# Designing a nanobody against the regulator Xre

The target is the HTH-type transcriptional regulator Xre, from Streptococcus.

Target sequence: MEKFHEKLKVLRKEKGLTQKSLSNMLNISQGAYAQWENGKREPNLEKLSMLACIFDVSIDFLLSENLEVSKERYLKLKEERKNLFLERLKELRLQHGFSQEELAEKIGVKRNSYSDWENGKCKPNYEKLEKIADFFGVSLDWLFGRE

Starting nanobody, numbered sequentially rather than by an antibody scheme: QVQLVESGGGLVQAGGSLRLSCAASGRTSSIYEMGWYRQAPGKQRELVAAISSGGWTIYGDFVKGRFTISRGNAKNTVYLQMNSLSVEDTAVYYCAADEGLFGGTYDPYEEGMDYWGQGTQVTVSS

Predicted structure:
Amino acid sequence: MEKFHEKLKVLRKEKGLTQKSLSNMLNISQGAYAQWENGKREPNLEKLSMLACIFDVSIDFLLSENLEVSKERYLKLKEERKNLFLERLKELRLQHGFSQEELAEKIGVKRNSYSDWENGKCKPNYEKLEKIADFFGVSLDWLFGRE
Amino acid sequence: QVQLVESGGGLVQAGGSLRLSCAASGRTSSIYEMGWYRQAPGKQRELVAAISSGGWTIYGDFVKGRFTISRGNAKNTVYLQMNSLSVEDTAVYYCAADEGLFGGTYDPYEEGMDYWGQGTQVTVSS
């Protein structure tokens, strides 16, 4: 019960969805969805089934009182978070009209290093991640896929 | 840079309980995952439990519901509550943490964590 509402919030954020975008997918108001996340209301079975499908989990998982997952689910969540990070990195560059070379120059790295980051071959260190976040005016939490 | 300091190890009788703590310091905002590993004399180091930044948990098969991993309020501390301890649980227990930005580069069951503590001894006597 309490874990259900927490799970919704975590799963939504891990998918990179806002409350507004998820509520649109569910064909309900954002306010109605927000009440599910804050524990004031619960979805009916139809909406619960839609949530399970959207998050690619079972209904039993959503209703479970603990946060233990299988090894396979744990690794899948890590891969999804990495994919979200890579997607956000590339979209930030493209939305601002930069080539990989132009952005690499602006943040003080070699183009090959930046290219390896965008392709998932290497991870930027924390200092480089801070530079990217500061340059684009985004938070580290958003860039890491936690928001 | 992240530093991990374990505490709470010691001697306990079989059937007893023990709670381990690990405090992370430094650039902890980049940490996605923290966990506990153990190594008994003459054995390979193995996963005990791990917890993601979202709160998802996994456990080694040998745990069988006896241990619980949790995070503290500030999320810079992890705990391992160990119940129903047996002599087979005697080992050095290590705290570990990972940034987790690249999927497929490591598997917690295969010891791919970025940061490691010095370890704390747990000894279970009969």

All structures and binding effects here are computed estimates that await experimental confirmation.

## CDR2 and its partner loops

In design 1, G55S is predicted to render the binder far less sticky toward the target. The binder's G55, in CDR2, only grazes target L67, and with serine there no reliable complex emerges. So faint a contact does not explain the loss, though the loop may need a backbone shape that glycine adopts easily. The starting design remains the parent, the best design so far.

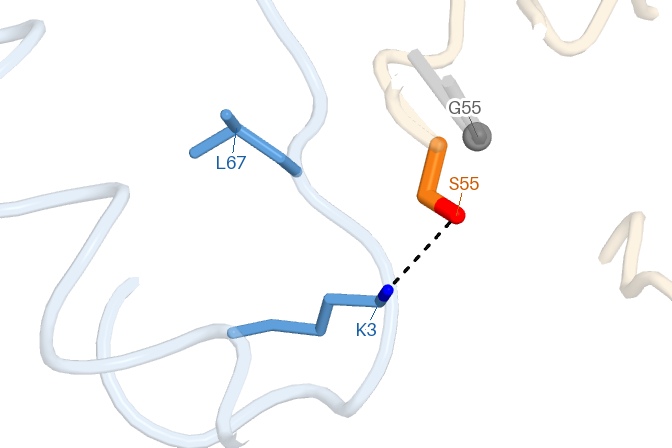
G55S near target K3 and L67, with the old side chain gray, the new one orange and target residues blue. Each close-up shows one of several predicted models, with close polar atoms joined by dashes; the text counts only contacts that most of the models share.

Following S53D, Y59W and F102L, design 2 is predicted to bind more strongly. In CDR2, S53 only brushes target R146, whereas D53 forms salt bridges with target R81 and R146, despite the like charge of target E14 nearby. W59 rests against target E68, as the tyrosine does.

In CDR3, F102 lies against target K82, G120, C122 and K123, while L102 meets the more hydrophobic target L129 and F144. Some polar contacts disappear, including the salt bridge from binder D114 to target K123. Charge pairing and hydrophobic fit may both help, but no change can be credited alone. All three are carried forward in the new parent.

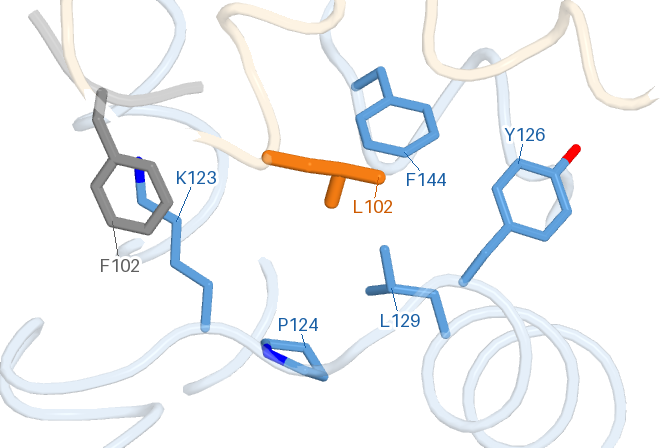
F102L near target K123, Y126, L129 and F144, with the old binder laid onto the new pose.

When design 3 introduces W56I, D98E and Y106V into the parent, predicted binding is greatly weakened. The parent's W56 nestles among target V10, L11, F61, L67, V69, Y74 and L77, touches target K7 and hydrogen-bonds to target E14. In CDR3, D98 pairs with target K78, and Y106 skims target L75 and K78. The variant has no dependable pose. Underfilling the hydrophobic pocket is a plausible cause, though the changes cannot be separated.

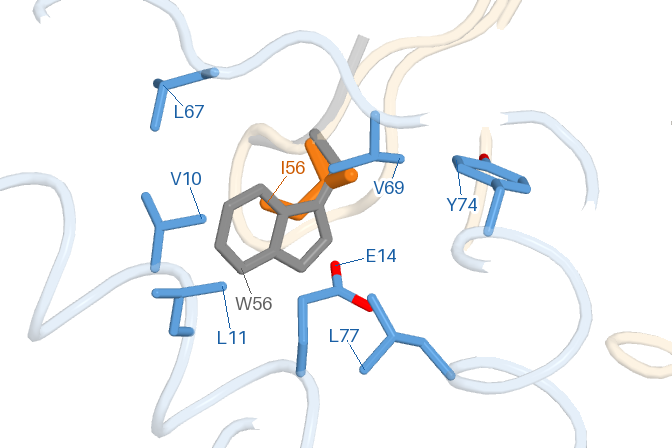
W56I among target V10, L11, E14, L67, V69, Y74 and L77.

One would expect design 4, with R27W, W56S and D98W, to bind far more weakly than the parent. The binder's R27, in CDR1, normally leans on target Y126. Serine offers little to fill the tryptophan's pocket, and W98 cannot keep the salt bridge to target K78. The variant's placement is uncertain, so these costs are inferred from the parent.

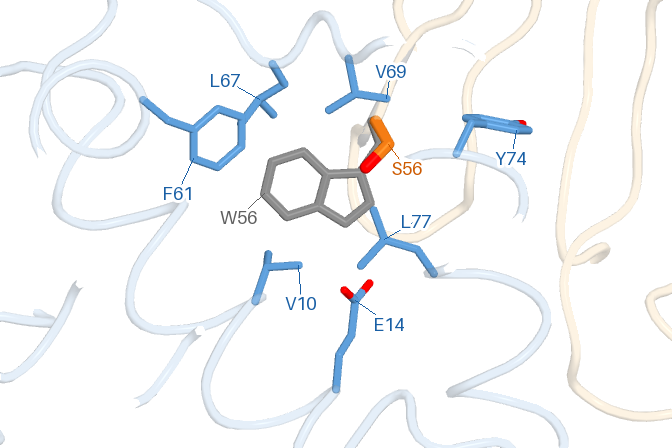
W56S laid onto the parent's pose, near target V10, E14, F61, V69 and Y74.

For D53W, T57Y and P108I in design 5, the computed verdict on binding is strongly unfavorable. No convincing complex forms. Tryptophan at binder position 53 removes the charge that pairs with target R81 and R146. The parent's T57 makes backbone hydrogen bonds to target L67 and V69, which tyrosine could keep in principle, although its bulk might disturb them. Replacing P108, which touches target Y74, may also loosen CDR3.

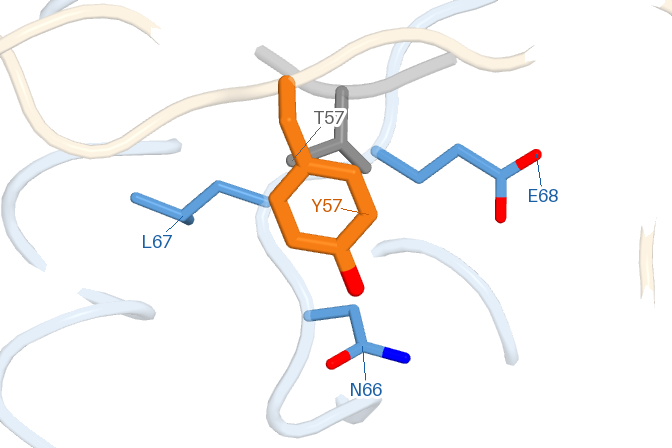
T57Y beside target N66, L67 and E68.

In design 6, the predicted effect of I58F, L101D and D107F is a large drop in target engagement. In the parent, I58 touches target V69 and Y74, L101 lies against target R81, K82 and F144, and D107 pairs with target K71. The variant cannot be placed reliably. Aspartate might seem suited to basic neighbors, but arginine and lysine also have nonpolar stems, which leucine may cover better. Any of the changes could contribute.

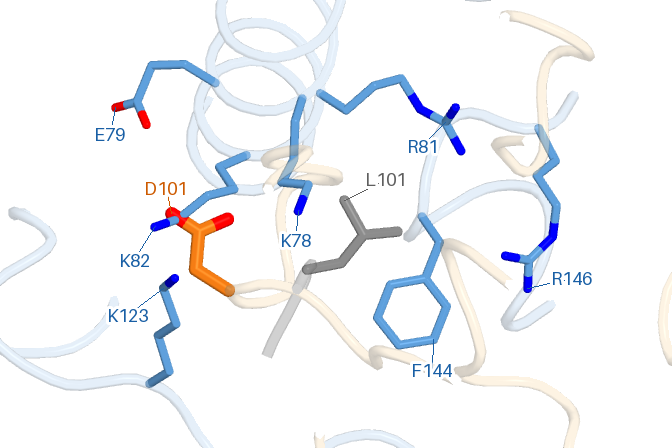
L101D laid onto the parent's pose, near target K78, R81, K82 and F144.

## Around the target helix from K71 to K82

In design 7, Y109W is predicted to make the binder stickier. The CDR3 tyrosine touches target K71, and the larger tryptophan reaches target L75 as well, suggesting better coverage of the helix's nonpolar surface. Binder Y106 and T57 gain hydrogen bonds to the target backbone at L75 and E68, respectively. Binder L101 trades target R81 for F85, and binder P108 eases away from target Y74. This design becomes the parent.

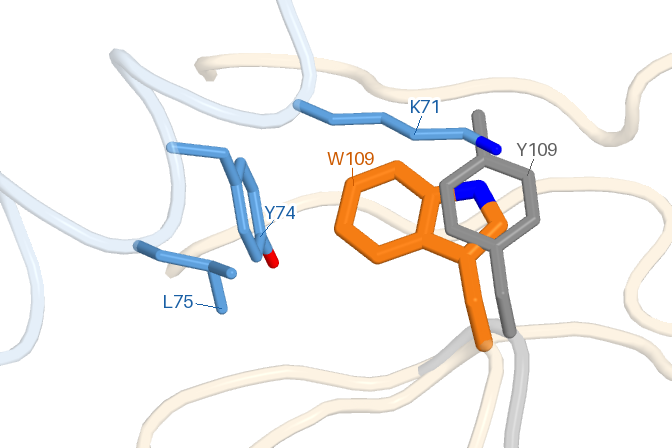
Y109W beside target K71, Y74 and L75.

Following W56I alone, design 8 is predicted to bind much more weakly. Isoleucine still touches target V10, E14, V69 and Y74, but loses K7, L11, F61, L67 and L77, and its side chain cannot donate a hydrogen bond. Binder Y32 and S52 now bond to target E14, apparently without making up the difference. Hydrophobicity alone seems insufficient in a pocket suited to tryptophan's broad ring.

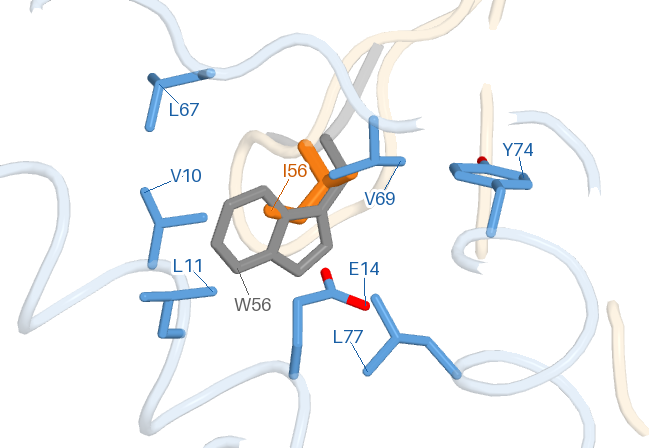
W56I with target V10, L11, E14, L67, V69, Y74 and L77.

When I31Y, Y32A and Y106F enter the parent in design 9, modelled binding is sharply weakened. In the parent's CDR1, I31 grazes target R146 and Y32 lies against target K78 and R81. Alanine removes that ring, while F106 lacks a hydroxyl to bond with the backbone of target L75. Without a trustworthy pose, the share of each change is unknown.

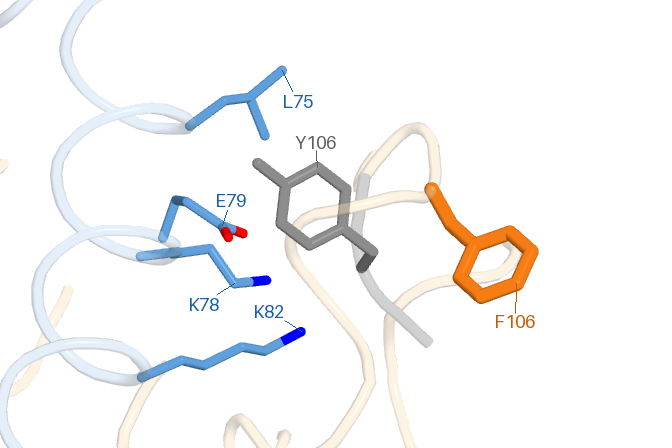
Y106F laid onto the parent's pose, near target L75, K78, E79 and K82.

One would expect design 10, the D107F variant, to bind far more weakly than the parent. The binder's D107 touches target L75, and phenylalanine adds target K71. Elsewhere, however, binder L102 loses target Y126 and L129, and binder D53 fits less closely against target R146. These losses may outweigh the gains, which include a salt bridge from binder E99 to target K123.

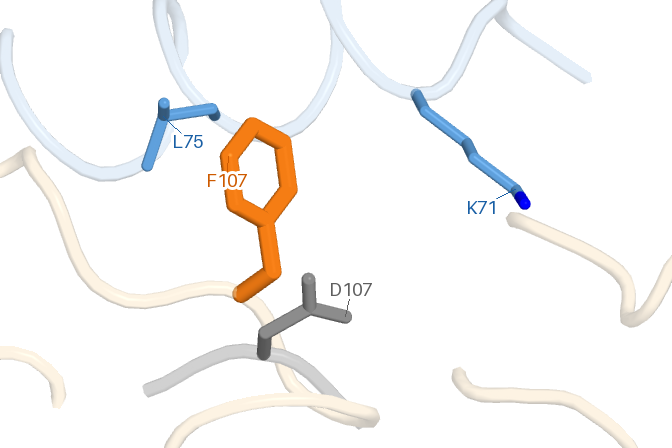
D107F beside target K71 and L75.

For I31V in design 11, the computed verdict on binding is neutral. Both side chains only skim target R146, so trimming a carbon at this edge of CDR1 probably costs little. The parent is kept.

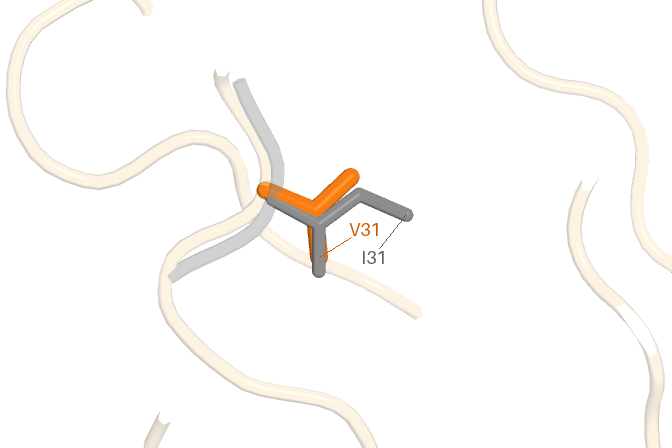
I31V, with no target residue close enough to be drawn.

## The CDR2 and CDR3 contact surfaces

In design 12, W56S, L101D and Y106I greatly reduce predicted target engagement. Serine takes the ring out of the W56 pocket, aspartate puts a charge where L101 meets target K82, F85 and F144, and isoleucine cannot reproduce the Y106 side-chain bond to target L75. No reliable pose emerges, and each loss is a possible cause.

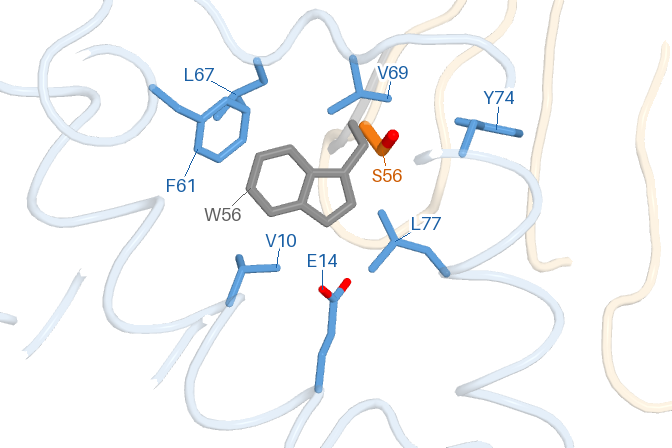
W56S laid onto the parent's pose, among target V10, E14, F61, L67 and L77.

In design 13, W56L, G103T and P108T are predicted to leave the binder far less sticky. Leucine, like isoleucine, lacks tryptophan's breadth and its hydrogen-bond donor. The parent's G103 bonds through its backbone to target K123, and its P108 lightly touches target Y74, L75 and K78. Replacing glycine and proline could reshape CDR3, but the variant's pose is too uncertain to tell.

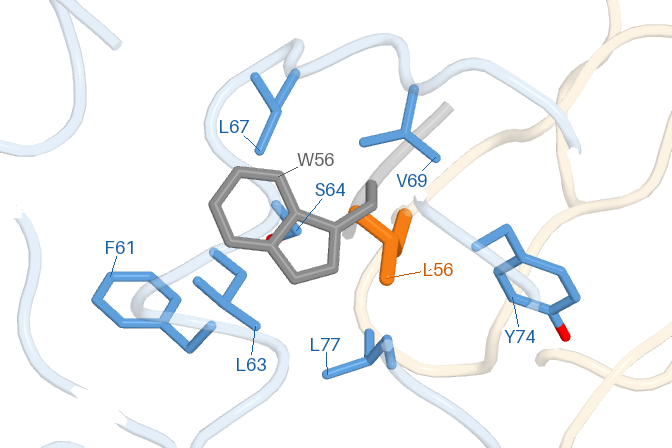
W56L near target F61, L63, L67, V69, Y74 and L77.

Following Y106K, design 14 is predicted to bind about as strongly as the parent, which is retained. Lysine gives up the tyrosine's contacts with target L75 but keeps the backbone hydrogen bond to target K78. Binder T105 gains contact with that same K78, while binder G103 loses its bond to target K123. The tyrosine side chain thus appears replaceable, a caution against blaming position 106 for the earlier combined losses.

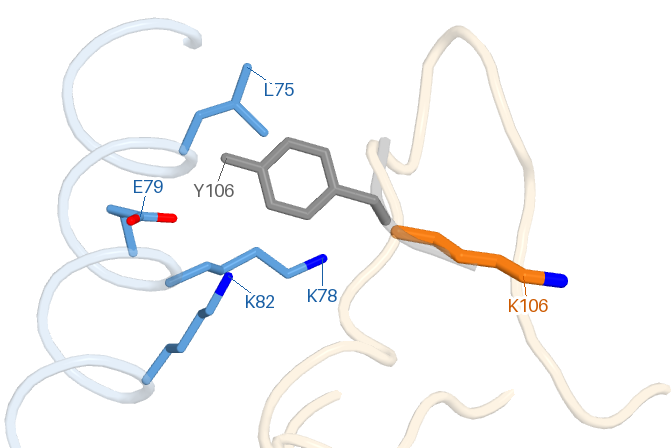
Y106K beside target L75, K78, E79 and K82.

When design 15 introduces I58F, L102F and W109Y, predicted binding is greatly weakened. The last two restore starting residues, and the pose shifts. Binder F58 adds target S70 and K71 to the contact with Y74, but binder Y109 has no steady partner. Binder F102 leaves target Y126, L129 and F144 for F85, K123 and P124. Even the unchanged binder W56 loses target L11 and E14, so the cost may be spread across the interface.

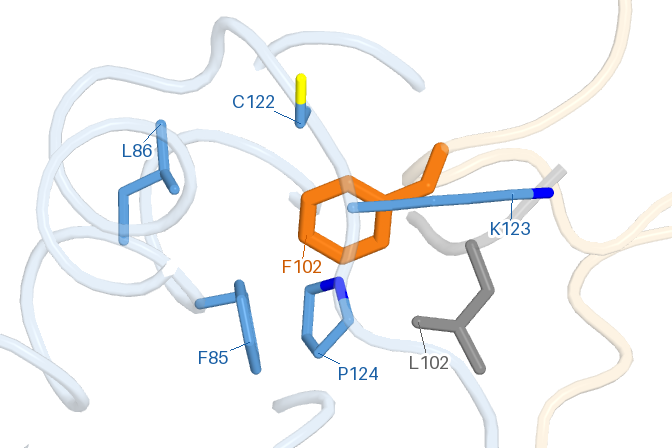
L102F near target F85, K123 and P124, with the old binder laid onto the new pose.

One would expect design 16, with G54M, W56V and Y106F, to bind much less tightly than the parent. Binder M54 reaches target K13 and E14, where glycine makes little contact. However, V56 retains only target V69, Y74 and L77, F106 loses the bond to target L75, and binder L102 loses target Y126 and L129. The emptier pocket echoes design 8, although it is not isolated here.

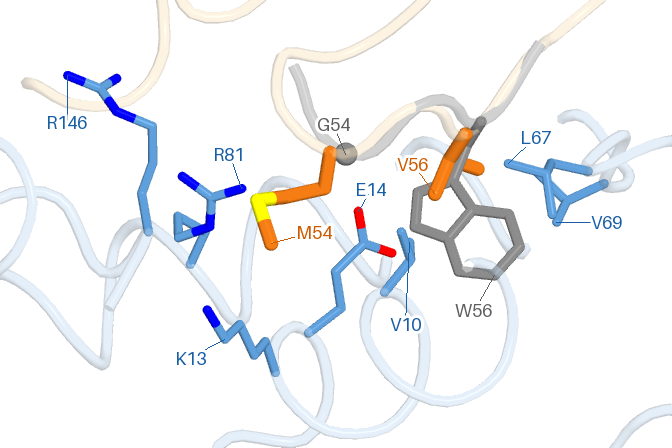
W56V and G54M near target V10, K13, E14, L67 and V69.

For G100E in design 17, the computed verdict on binding is strongly unfavorable. The CDR3 glycine has no steady target contact, whereas glutamate forms salt bridges with target R81 and R146 and touches target F144. Yet binder D53 already pairs with those arginines and now fits less closely against R146, while binder W56 loses target L11 and its hydrogen bond to target E14. The added acid may compete with D53, or the loop may need glycine's flexibility.

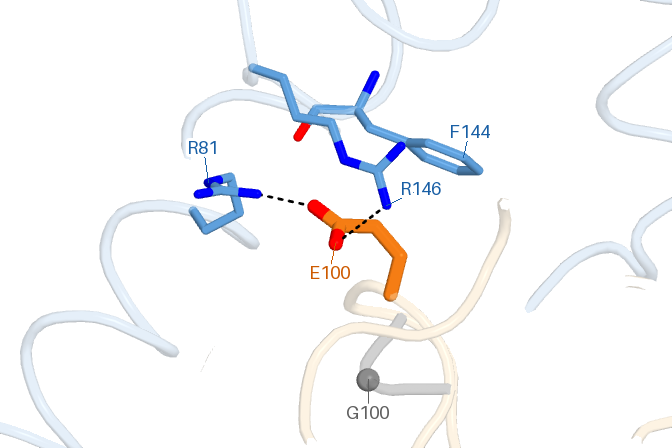
G100E beside target R81, F144 and R146.

In design 18, the predicted effect of L102K is a large reduction in target engagement. The parent's leucine sits against target Y126, L129 and F144, and the lysine variant finds no dependable pose. Burying a charge in this hydrophobic patch is probably costly, and the nearby target K123 may repel it.

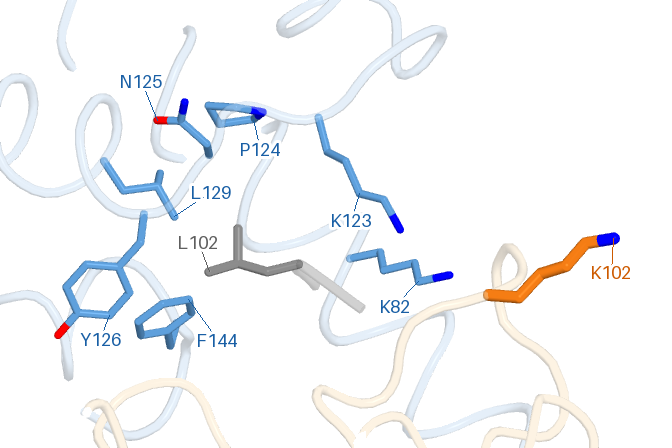
L102K laid onto the parent's pose, near target K123, Y126, L129 and F144.

## The interface as a whole

The best overall is design 7, carrying S53D, Y59W, F102L and Y109W. It is predicted to bind far better than the starting design, and its interface is modelled with confidence.

Final sequence: QVQLVESGGGLVQAGGSLRLSCAASGRTSSIYEMGWYRQAPGKQRELVAAISDGGWTIWGDFVKGRFTISRGNAKNTVYLQMNSLSVEDTAVYYCAADEGLLGGTYDPWEEGMDYWGQGTQVTVSS

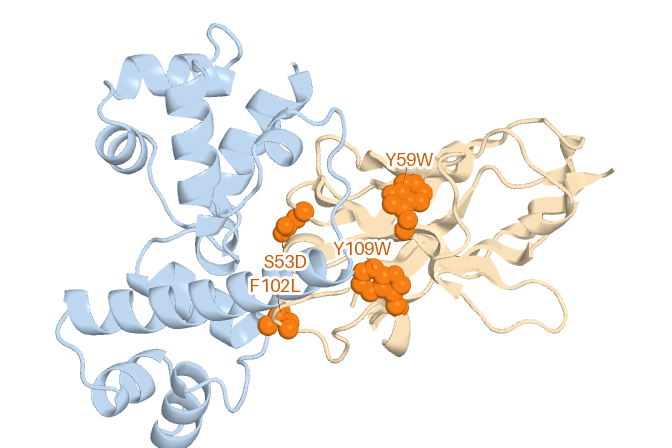
The final complex, with the target pale blue, the binder pale orange and side chains that differ from the start as orange spheres.

In the binder's CDR2, the predictions favor tryptophan at 56, filling the hydrophobic pocket and bonding to target E14. They favor glycine beside it at 55, and the best design keeps the backbone of T57 paired with target L67 and V69. Aspartate at 53 complements target R81 and R146, although its benefit is seen only together with W59 and L102.

In CDR3, they favor leucines at 101 and 102 around target F144, and tryptophan at 109 across target K71 and L75. Binder E33 and D98 supply negative charge for target K78. Binder position 31 tolerates valine, and 106 tolerates lysine.

The predictions argue against smaller side chains at binder position 56, serine at 55, glutamate at 100, lysine at 102 and phenylalanine in place of aspartate at 107. They also suggest avoiding new contacts that come at the expense of the W56 pocket or the hydrophobic patch under L102.